# Side-chain chemistry at the interface between a minibinder and AcuR

The site considered here on AcuR, a transcriptional regulator from Desulfovibrionaceae, posed a problem of mixed chemistry. Its helices and adjoining loops placed leucine, methionine and aromatic side chains beside charged and polar groups. A binder covering such a surface must shield nonpolar atoms from water while compensating any polar group that loses its solvent. All structures and binding effects described below were predicted by computation, and none was measured.

Target sequence: MGSDVKPRRGRPKAMPDAKRREQIVQAAEKLFVDKGYAGTCTHEIAATCKISKQTLYRLFPGKLDLFVAVVEAHRLKMIDFGDGYDDVPLEQALARMFMIDMDQKDYEIRAGFLRTANMESLQHPQLGEILRQHGGQKALDGLTSWLDRQCGKGRLVIANTSLAARMLLDSFTGAVFLDALGGFSWPGREERTAHFKQCIDIFLHGALPPQDRLAAPA

Starting binder sequence: SVEQELIIVRFWIARFESYEREFLAMGGPAPKGLRLFRFNLRKFRGMERALERMANGLEPVSWRDLR

Predicted structure:
Amino acid sequence: MGSDVKPRRGRPKAMPDAKRREQIVQAAEKLFVDKGYAGTCTHEIAATCKISKQTLYRLFPGKLDLFVAVVEAHRLKMIDFGDGYDDVPLEQALARMFMIDMDQKDYEIRAGFLRTANMESLQHPQLGEILRQHGGQKALDGLTSWLDRQCGKGRLVIANTSLAARMLLDSFTGAVFLDALGGFSWPGREERTAHFKQCIDIFLHGALPPQDRLAAPA
Amino acid sequence: SVEQELIIVRFWIARFESYEREFLAMGGPAPKGLRLFRFNLRKFRGMERALERMANGLEPVSWRDLR
């Protein structure tokens, strides 16, 4: 008996919906980088993933819903605020949480998405609000919480952790826009990593207790 | 375009200027907390100058000159 005579809710799945969503989001991210949000259609995403349009619609009812998911996934690929960094040396913790030593291929995809999406938000305010709500604000909340915990342990002295978090987060995000604007780009991974290390060093020098500042270079 | 890039750079300049004002408005003697804001402002203002030169047909400056 062939498989076409058995009633099924769908074909036997090699992957659950969570993994299928991940594949769709990954494909959409690349297409958004390559063609922009406005230039990418859901048919193209479905074709790339080799799924029906109905399967795509079931998981992501609209292109904006897919954009939300791409923004959330992008945030998680750029920032890791797990509690596993609460006892790690501060410079090392920040470097790992911000993934400053990301390989160049991954960086280019993720930086390209952020740049393209922000440029398109000039014409599409809904994209800007999604970037804020599902990217920037959630990143800000996570970093603020981590800074609060470090201050509670006496590892940092910060008067306003929310402002410090905004400053630090925007320093990393802003560097993405500095990269490739006006035809300039990092000469390589080493220069990019050095820039982010400098951001971390400047931040920590201003936020460490006085006795700990003598151990760190300026 | 250069004009669109200028809009983005000026958005970032305004954003870091607003953080500096907010930090100063809290009061307190933490001038060291301003260093990261000012570091970023220097970079973005350098980029603004480079883009303005390109908009006027002048040669762009190198990444090293934006320090």

The 67-residue minibinder met the target through two helices and a terminal loop. Every residue numbered above 100 belongs to the target. Each design carried a single change and was compared with the working design, the best ranked up to that point.

## Glu5 to Met

Replacing Glu5 with methionine in the first helix was predicted to be damaging. The glutamate had rested against target Leu181 and formed a hydrogen bond to the backbone of Gly182. Methionine kept the Leu181 contact and reached Met119, but gave up the hydrogen bond. Elsewhere, binder Ile8 gained contact with Asn118, while Arg15, Phe37 and Lys43 lost their packing against Asp170, Met167 and Leu178, respectively. The penalty may have reflected this wider loosening more than any single interaction. Glu5 was retained.

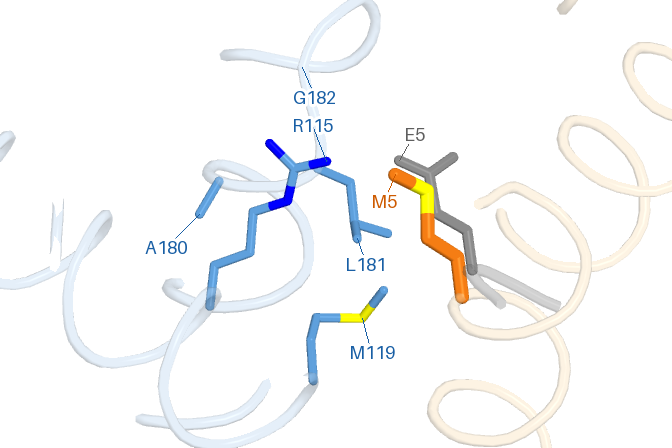
Glu5 to Met, with the old side chain in gray, the new one in orange and target residues, including Met119, Leu181 and Gly182, in blue. The close-ups each come from a single predicted structure, whose polar contacts are dashed; the text counts only contacts that most of the models share.

## Arg35 to Gln

Glutamine in place of Arg35, in the second helix, was predicted to be tolerated. Arginine had only grazed target Ile202 and His205, and glutamine remained in marginal contact with Ile202. The positive charge apparently contributed little at this peripheral position, and the working design stayed as it was.

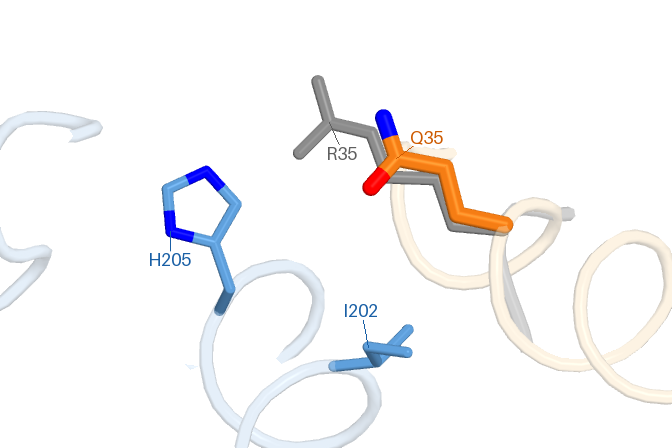
Arg35 to Gln beside target Ile202 and His205.

## Ser62 to Leu

Changing Ser62 to leucine in the terminal loop left predicted affinity about the same. Leucine settled against target Phe184, which serine had scarcely reached, and binder Tyr19 gained a hydrogen bond to the backbone of Arg166. However, Glu5 lost both its Leu181 contact and its hydrogen bond to Gly182, and Phe37 parted from Met167. These differences may have offset one another. The change was not carried forward.

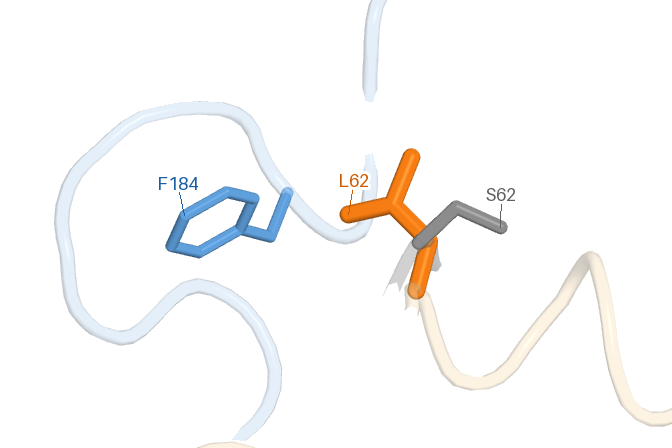
Ser62 to Leu beside target Phe184.

## Phe16 to Leu

A large predicted loss followed the change of Phe16 to leucine. The phenylalanine, in the first helix, had lain against target Asp170, whereas the leucine variant could not be placed reliably on the target. Since both side chains are hydrophobic, the size or flat shape of the ring probably mattered, perhaps also in supporting neighboring binder residues. Its contact with Asp170 alone did not explain so large an effect. Phe16 was kept.

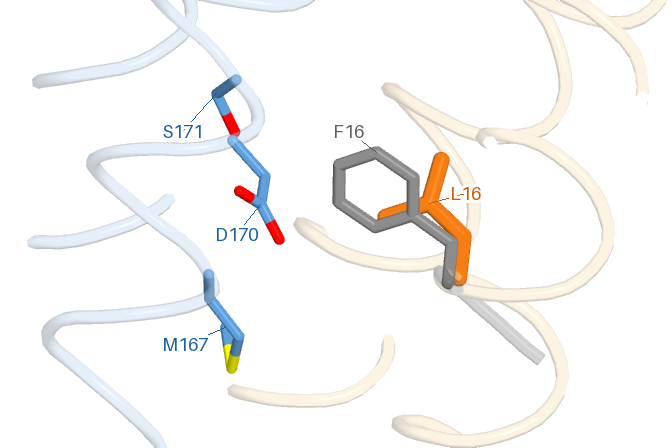
Phe16 to Leu with target Met167, Asp170 and Ser171.

## Arg35 to Lys

The change of Arg35 to lysine was predicted to be neutral. Lysine preserved the charge and exchanged glancing contacts with target Ile202 and His205 for packing against Gly206. Together with the glutamine result, this suggested that position 35 discriminated little among long polar side chains. Arginine remained in the working design.

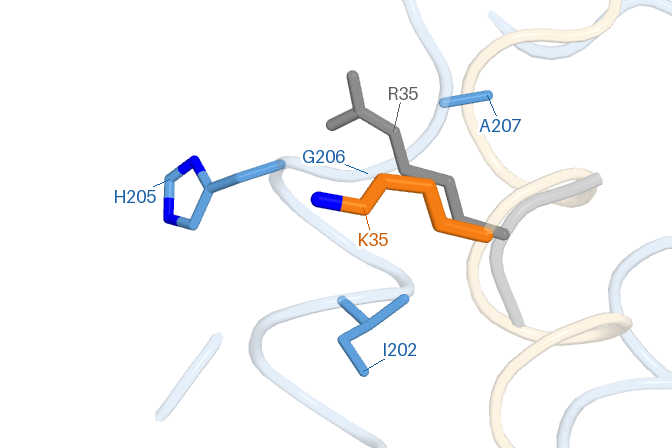
Arg35 to Lys near target Ile202, His205 and Gly206.

## Glu22 to Tyr

Predicted affinity decreased sharply when Glu22 became tyrosine. Late in the first helix, the glutamate had contacted target Leu163 and formed a salt bridge with Arg166. No dependable bound arrangement emerged for the variant. Tyrosine removed the charge and introduced a bulky ring that may have been hard to accommodate, but the comparison could not separate these effects or show that the salt bridge was essential. The change was set aside.

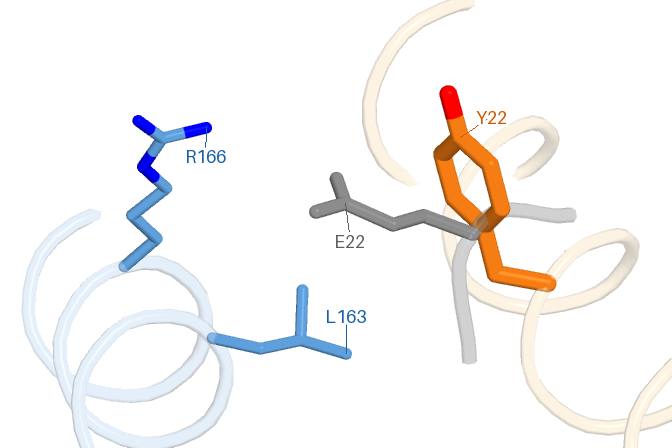
Glu22 to Tyr with target Leu163 and Arg166.

## Lys32 to Glu

Reversing a charge in the second helix, Lys32 to glutamate, brought no appreciable predicted gain or loss. Lysine had rested on target Gly206, close to the similarly charged Arg213. Glutamate removed that pairing of like charges and contacted both His205 and Gly206. Any repulsion was probably weak, as is common where water screens flexible side chains. The working design kept Lys32.

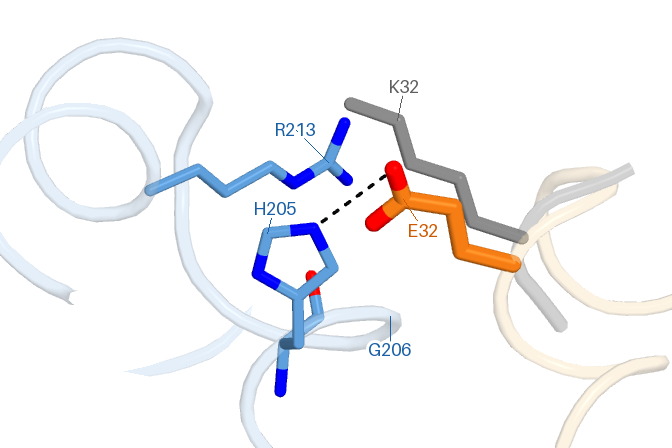
Lys32 to Glu near target His205, Gly206 and Arg213.

## Leu36 to Lys

Lysine in place of Leu36 was predicted to destabilize the complex severely. From the second helix, leucine had occupied a largely nonpolar pocket formed by target Met167, Leu168, Ser171, Cys199, Ile202 and Phe203. The variant had no reliable modelled position. A likely cause was the cost of stripping water from a charged amino group in a pocket that offered no opposite charge. Leucine was retained.

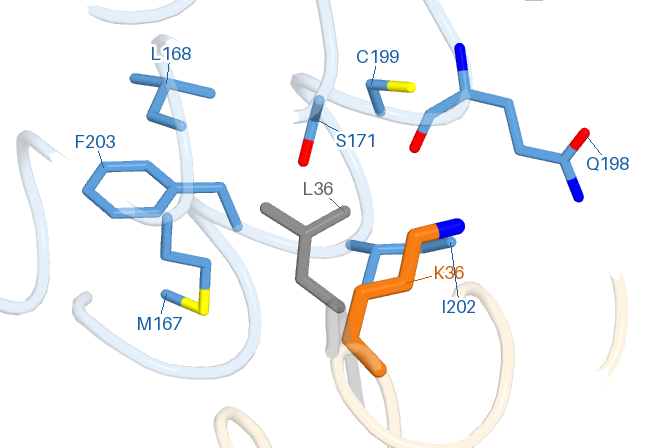
Leu36 to Lys, overlaid on the earlier design's pose, among target Met167, Leu168, Cys199, Ile202 and Phe203.

## Leu36 to Arg

Changing Leu36 to arginine also produced a large predicted loss. Leucine's fit between the target helices bearing Met167 and Ile202 gave way to a complex too uncertain to interpret. The broad, charged guanidinium group needs space and hydrogen-bond partners, and the pocket presumably supplied too little of either. The working design was unchanged.

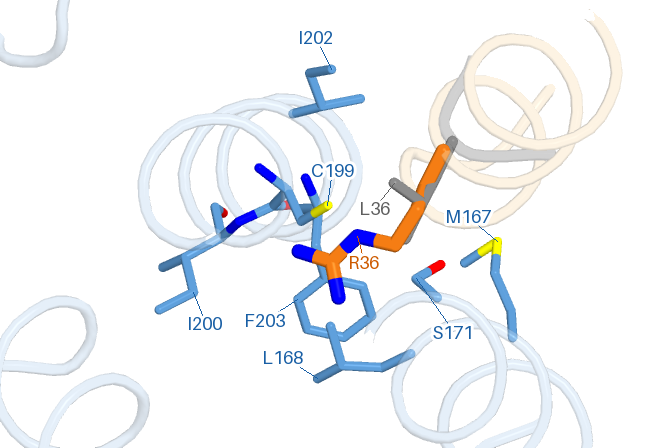
Leu36 to Arg, superimposed on the earlier design's pose, among target Met167, Leu168, Cys199, Ile202 and Phe203.

## Leu36 to Ser

Substituting serine for Leu36 was predicted to be highly damaging. Again, no trustworthy contacts could be assigned. Serine is small and uncharged, so excess bulk or buried charge could not account for all three results at this position. Their common feature was the removal of a hydrophobic side chain that fitted the pocket, which suggested that Leu36 served as an anchor. It stayed in place.

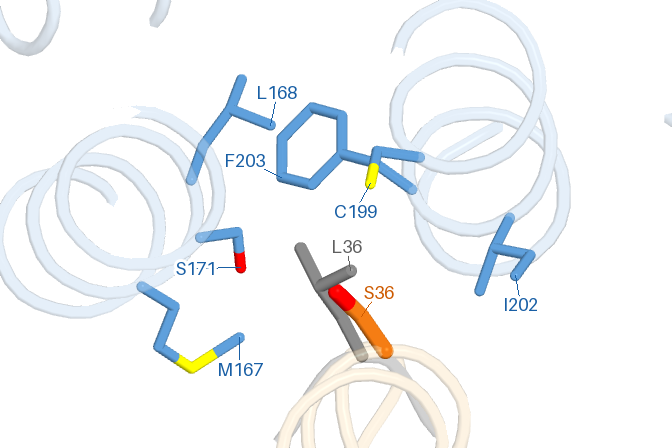
Leu36 to Ser with target Met167, Leu168, Ser171, Cys199, Ile202 and Phe203.

## Gly33 to Leu

Predicted affinity increased when Gly33 was replaced with leucine. Lacking a side chain, glycine had made only slight contact with target Met167. Leucine, one helical turn from Leu36, packed against Met167, Phe203 and Gly206. It plausibly extended the buried nonpolar surface around the anchor, and may also have steadied the second helix, since glycine favors helices poorly. This became the working design.

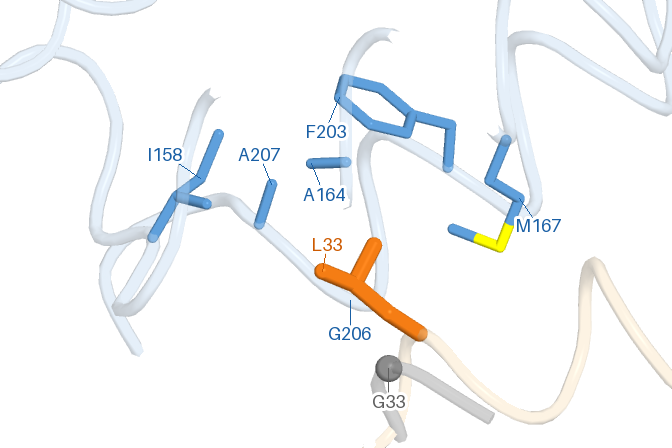
Gly33 to Leu with surrounding target residues, including Met167, Phe203 and Gly206.

## Ile7 to Val

Shortening Ile7 to valine in the first helix was predicted to be tolerated. Both side chains lay against target Leu122, so the extra carbon of isoleucine appeared dispensable. Elsewhere, binder Trp63 gained contact with Phe184 and Leu33 lost contact with Met167. The change was not adopted.

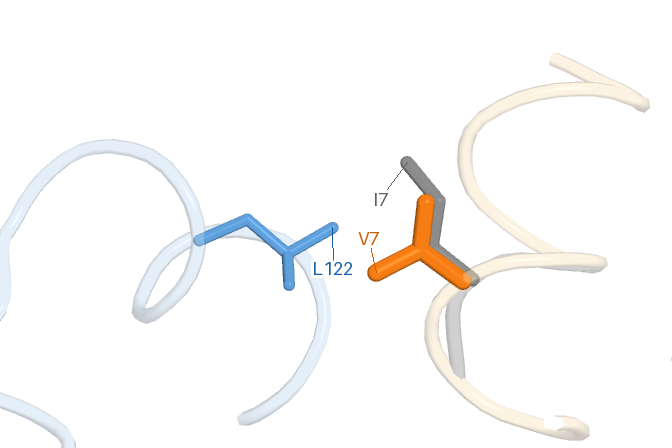
Ile7 to Val beside target Leu122.

## Ile8 to Leu

Exchanging Ile8 for its isomer leucine made little difference to predicted affinity. Isoleucine had reached from the first helix to target Met119, Leu122 and Phe177. Leucine kept the contacts with Met119 and Leu122 but not Phe177, and binder Leu33 again drew away from Met167. Hydrophobic coverage of this patch seemed to matter more than exact branching. Ile8 was retained.

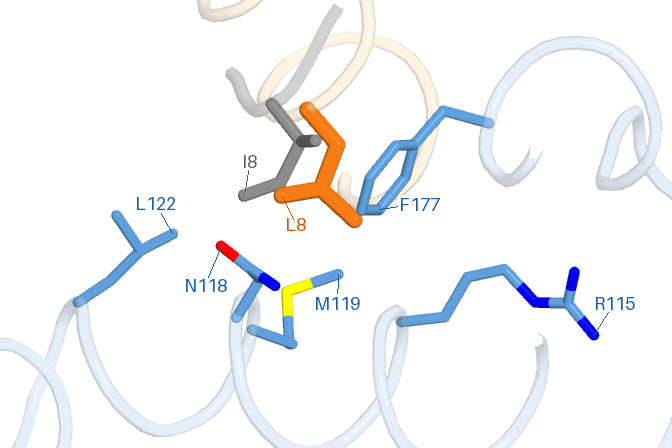
Ile8 to Leu near target Met119, Leu122 and Phe177.

## Lys43 to Asn

The change of Lys43 to asparagine, in the second helix, was predicted to be advantageous. Lysine had touched target Leu178 and His195, whereas asparagine touched only Leu178, so added packing did not explain the result. One possibility is that a short neutral amide cost less to shield from water than a charged group beside the nonpolar Leu178. Asn43 joined Leu33 in the working design.

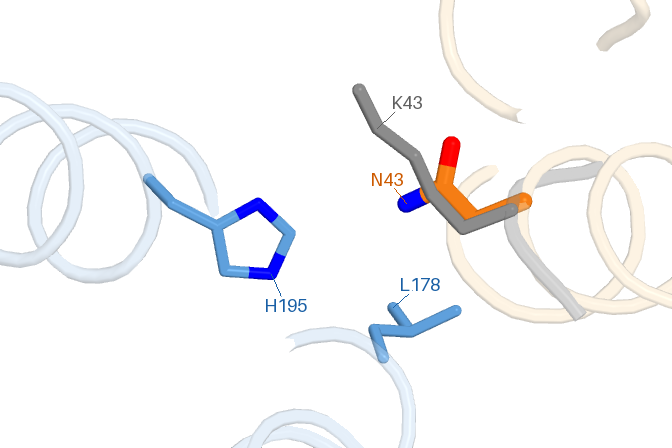
Lys43 to Asn with target Leu178 and His195.

## Met47 to Tyr

Tyrosine in place of Met47 was predicted to destabilize the complex. Methionine, further along the second helix, had fitted against target Leu178, Leu181 and Phe184. Tyrosine kept the leucine contacts and added a hydrogen bond to the backbone of Leu181, but lost Phe184. Hydrogen bonds from binder Glu5 and Trp63 to the backbones of Gly182 and Leu178, respectively, also disappeared, as did the contact of Met54 with Gly182. The rigid ring may have disturbed the fit around this target loop at a cost greater than its new bond repaid. Met47 was kept.

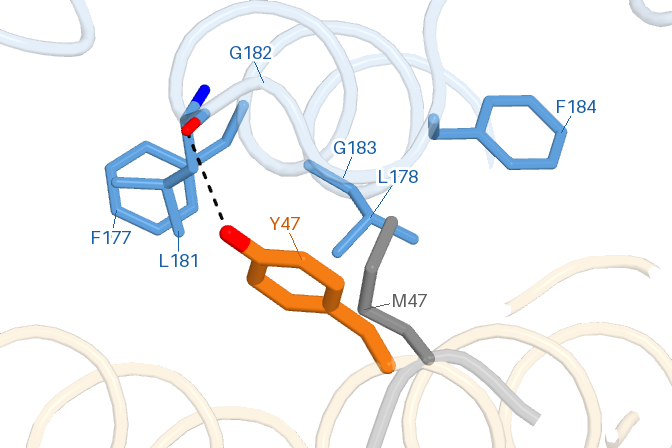
Met47 to Tyr near target Leu178, Leu181, Gly182 and Phe184.

## Leu33 to Ile

Predicted affinity held roughly steady when Leu33 became isoleucine. In the working design, leucine now contacted target Phe203 and Gly206, and isoleucine reached these together with Met167. Either aliphatic side chain apparently filled the space that glycine had left, with little depending on the Met167 contact itself. Leu33 was carried forward.

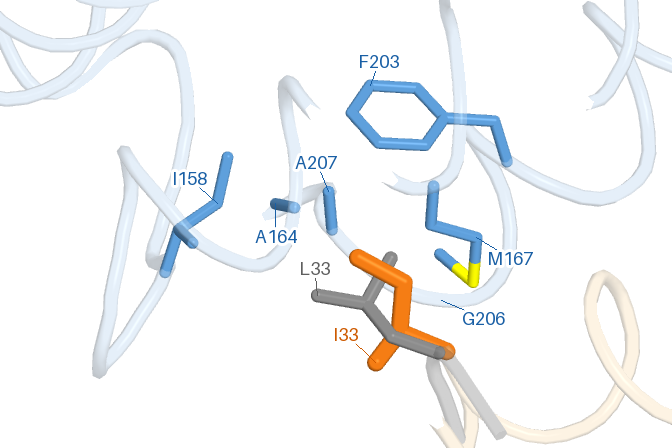
Leu33 to Ile near target Met167, Phe203 and Gly206.

## Phe37 to Ala

Truncating Phe37 to alanine in the second helix gave a predicted gain. The ring had rested on target Met167, which alanine only brushed. Meanwhile, binder Phe16 gained contact with Met167, Tyr19 formed a hydrogen bond to the backbone of Arg166, and Glu5 reached Met119. The hydrogen bond from Glu5 to Gly182 and the salt bridge from Glu22 to Arg166 were lost, indicating that neither was indispensable in this design. Removing the ring may have allowed the first helix to settle more favorably, and the strong helical preference of alanine could have contributed. Ala37 entered the working design.

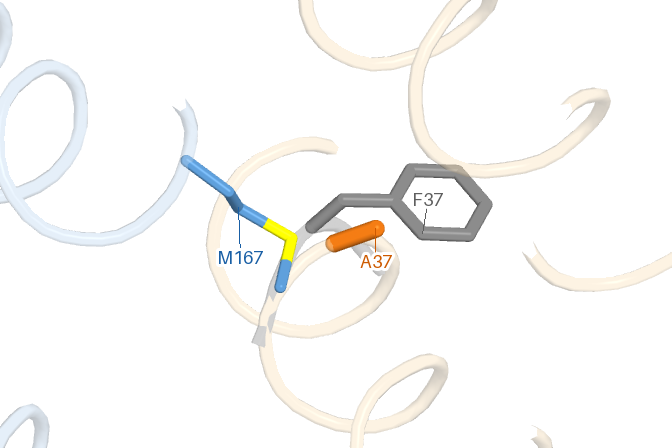
Phe37 to Ala beside target Met167.

## The resulting design and the preferences of the site

The best design overall combined Gly33 to Leu, Lys43 to Asn and Phe37 to Ala. It showed a large predicted gain over the starting binder, and its interface was modelled with confidence.

Final binder sequence: SVEQELIIVRFWIARFESYEREFLAMGGPAPKLLRLARFNLRNFRGMERALERMANGLEPVSWRDLR

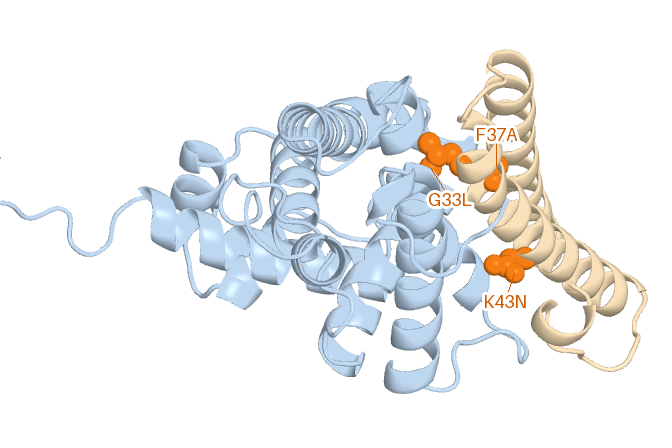
The whole final complex, with the target in pale blue, the binder in pale orange and the side chains that differ from the start as orange spheres.

The predictions favored a hydrophobic anchor on the binder's second helix. Leu36 filled the pocket around target Met167, Leu168, Cys199, Ile202 and Phe203, supported by leucine or isoleucine at position 33. Nearby, alanine was preferred to phenylalanine at 37, neutral asparagine to lysine at 43, and flexible methionine to tyrosine at 47. Phe39 and Phe44 added packing and Asn40 formed a hydrogen bond to target Ser171, although these positions were not varied.

On the first helix, the predictions favored the aromatic Phe16, glutamate at positions 5 and 22, and aliphatic side chains at 7 and 8 against the patch around target Leu122. Binder Trp12, Arg15 and Tyr19, also not varied, surrounded target Asp170 with packing, a salt bridge and a hydrogen bond. Positions 32, 35 and 62 accepted the alternatives tried without predicted benefit. The changes most strongly disfavored were a positively charged or small polar residue at 36, leucine at 16 and tyrosine at 22. More generally, a new local contact did not ensure a predicted gain, and each side chain was best judged by its effect on the fit of the whole interface.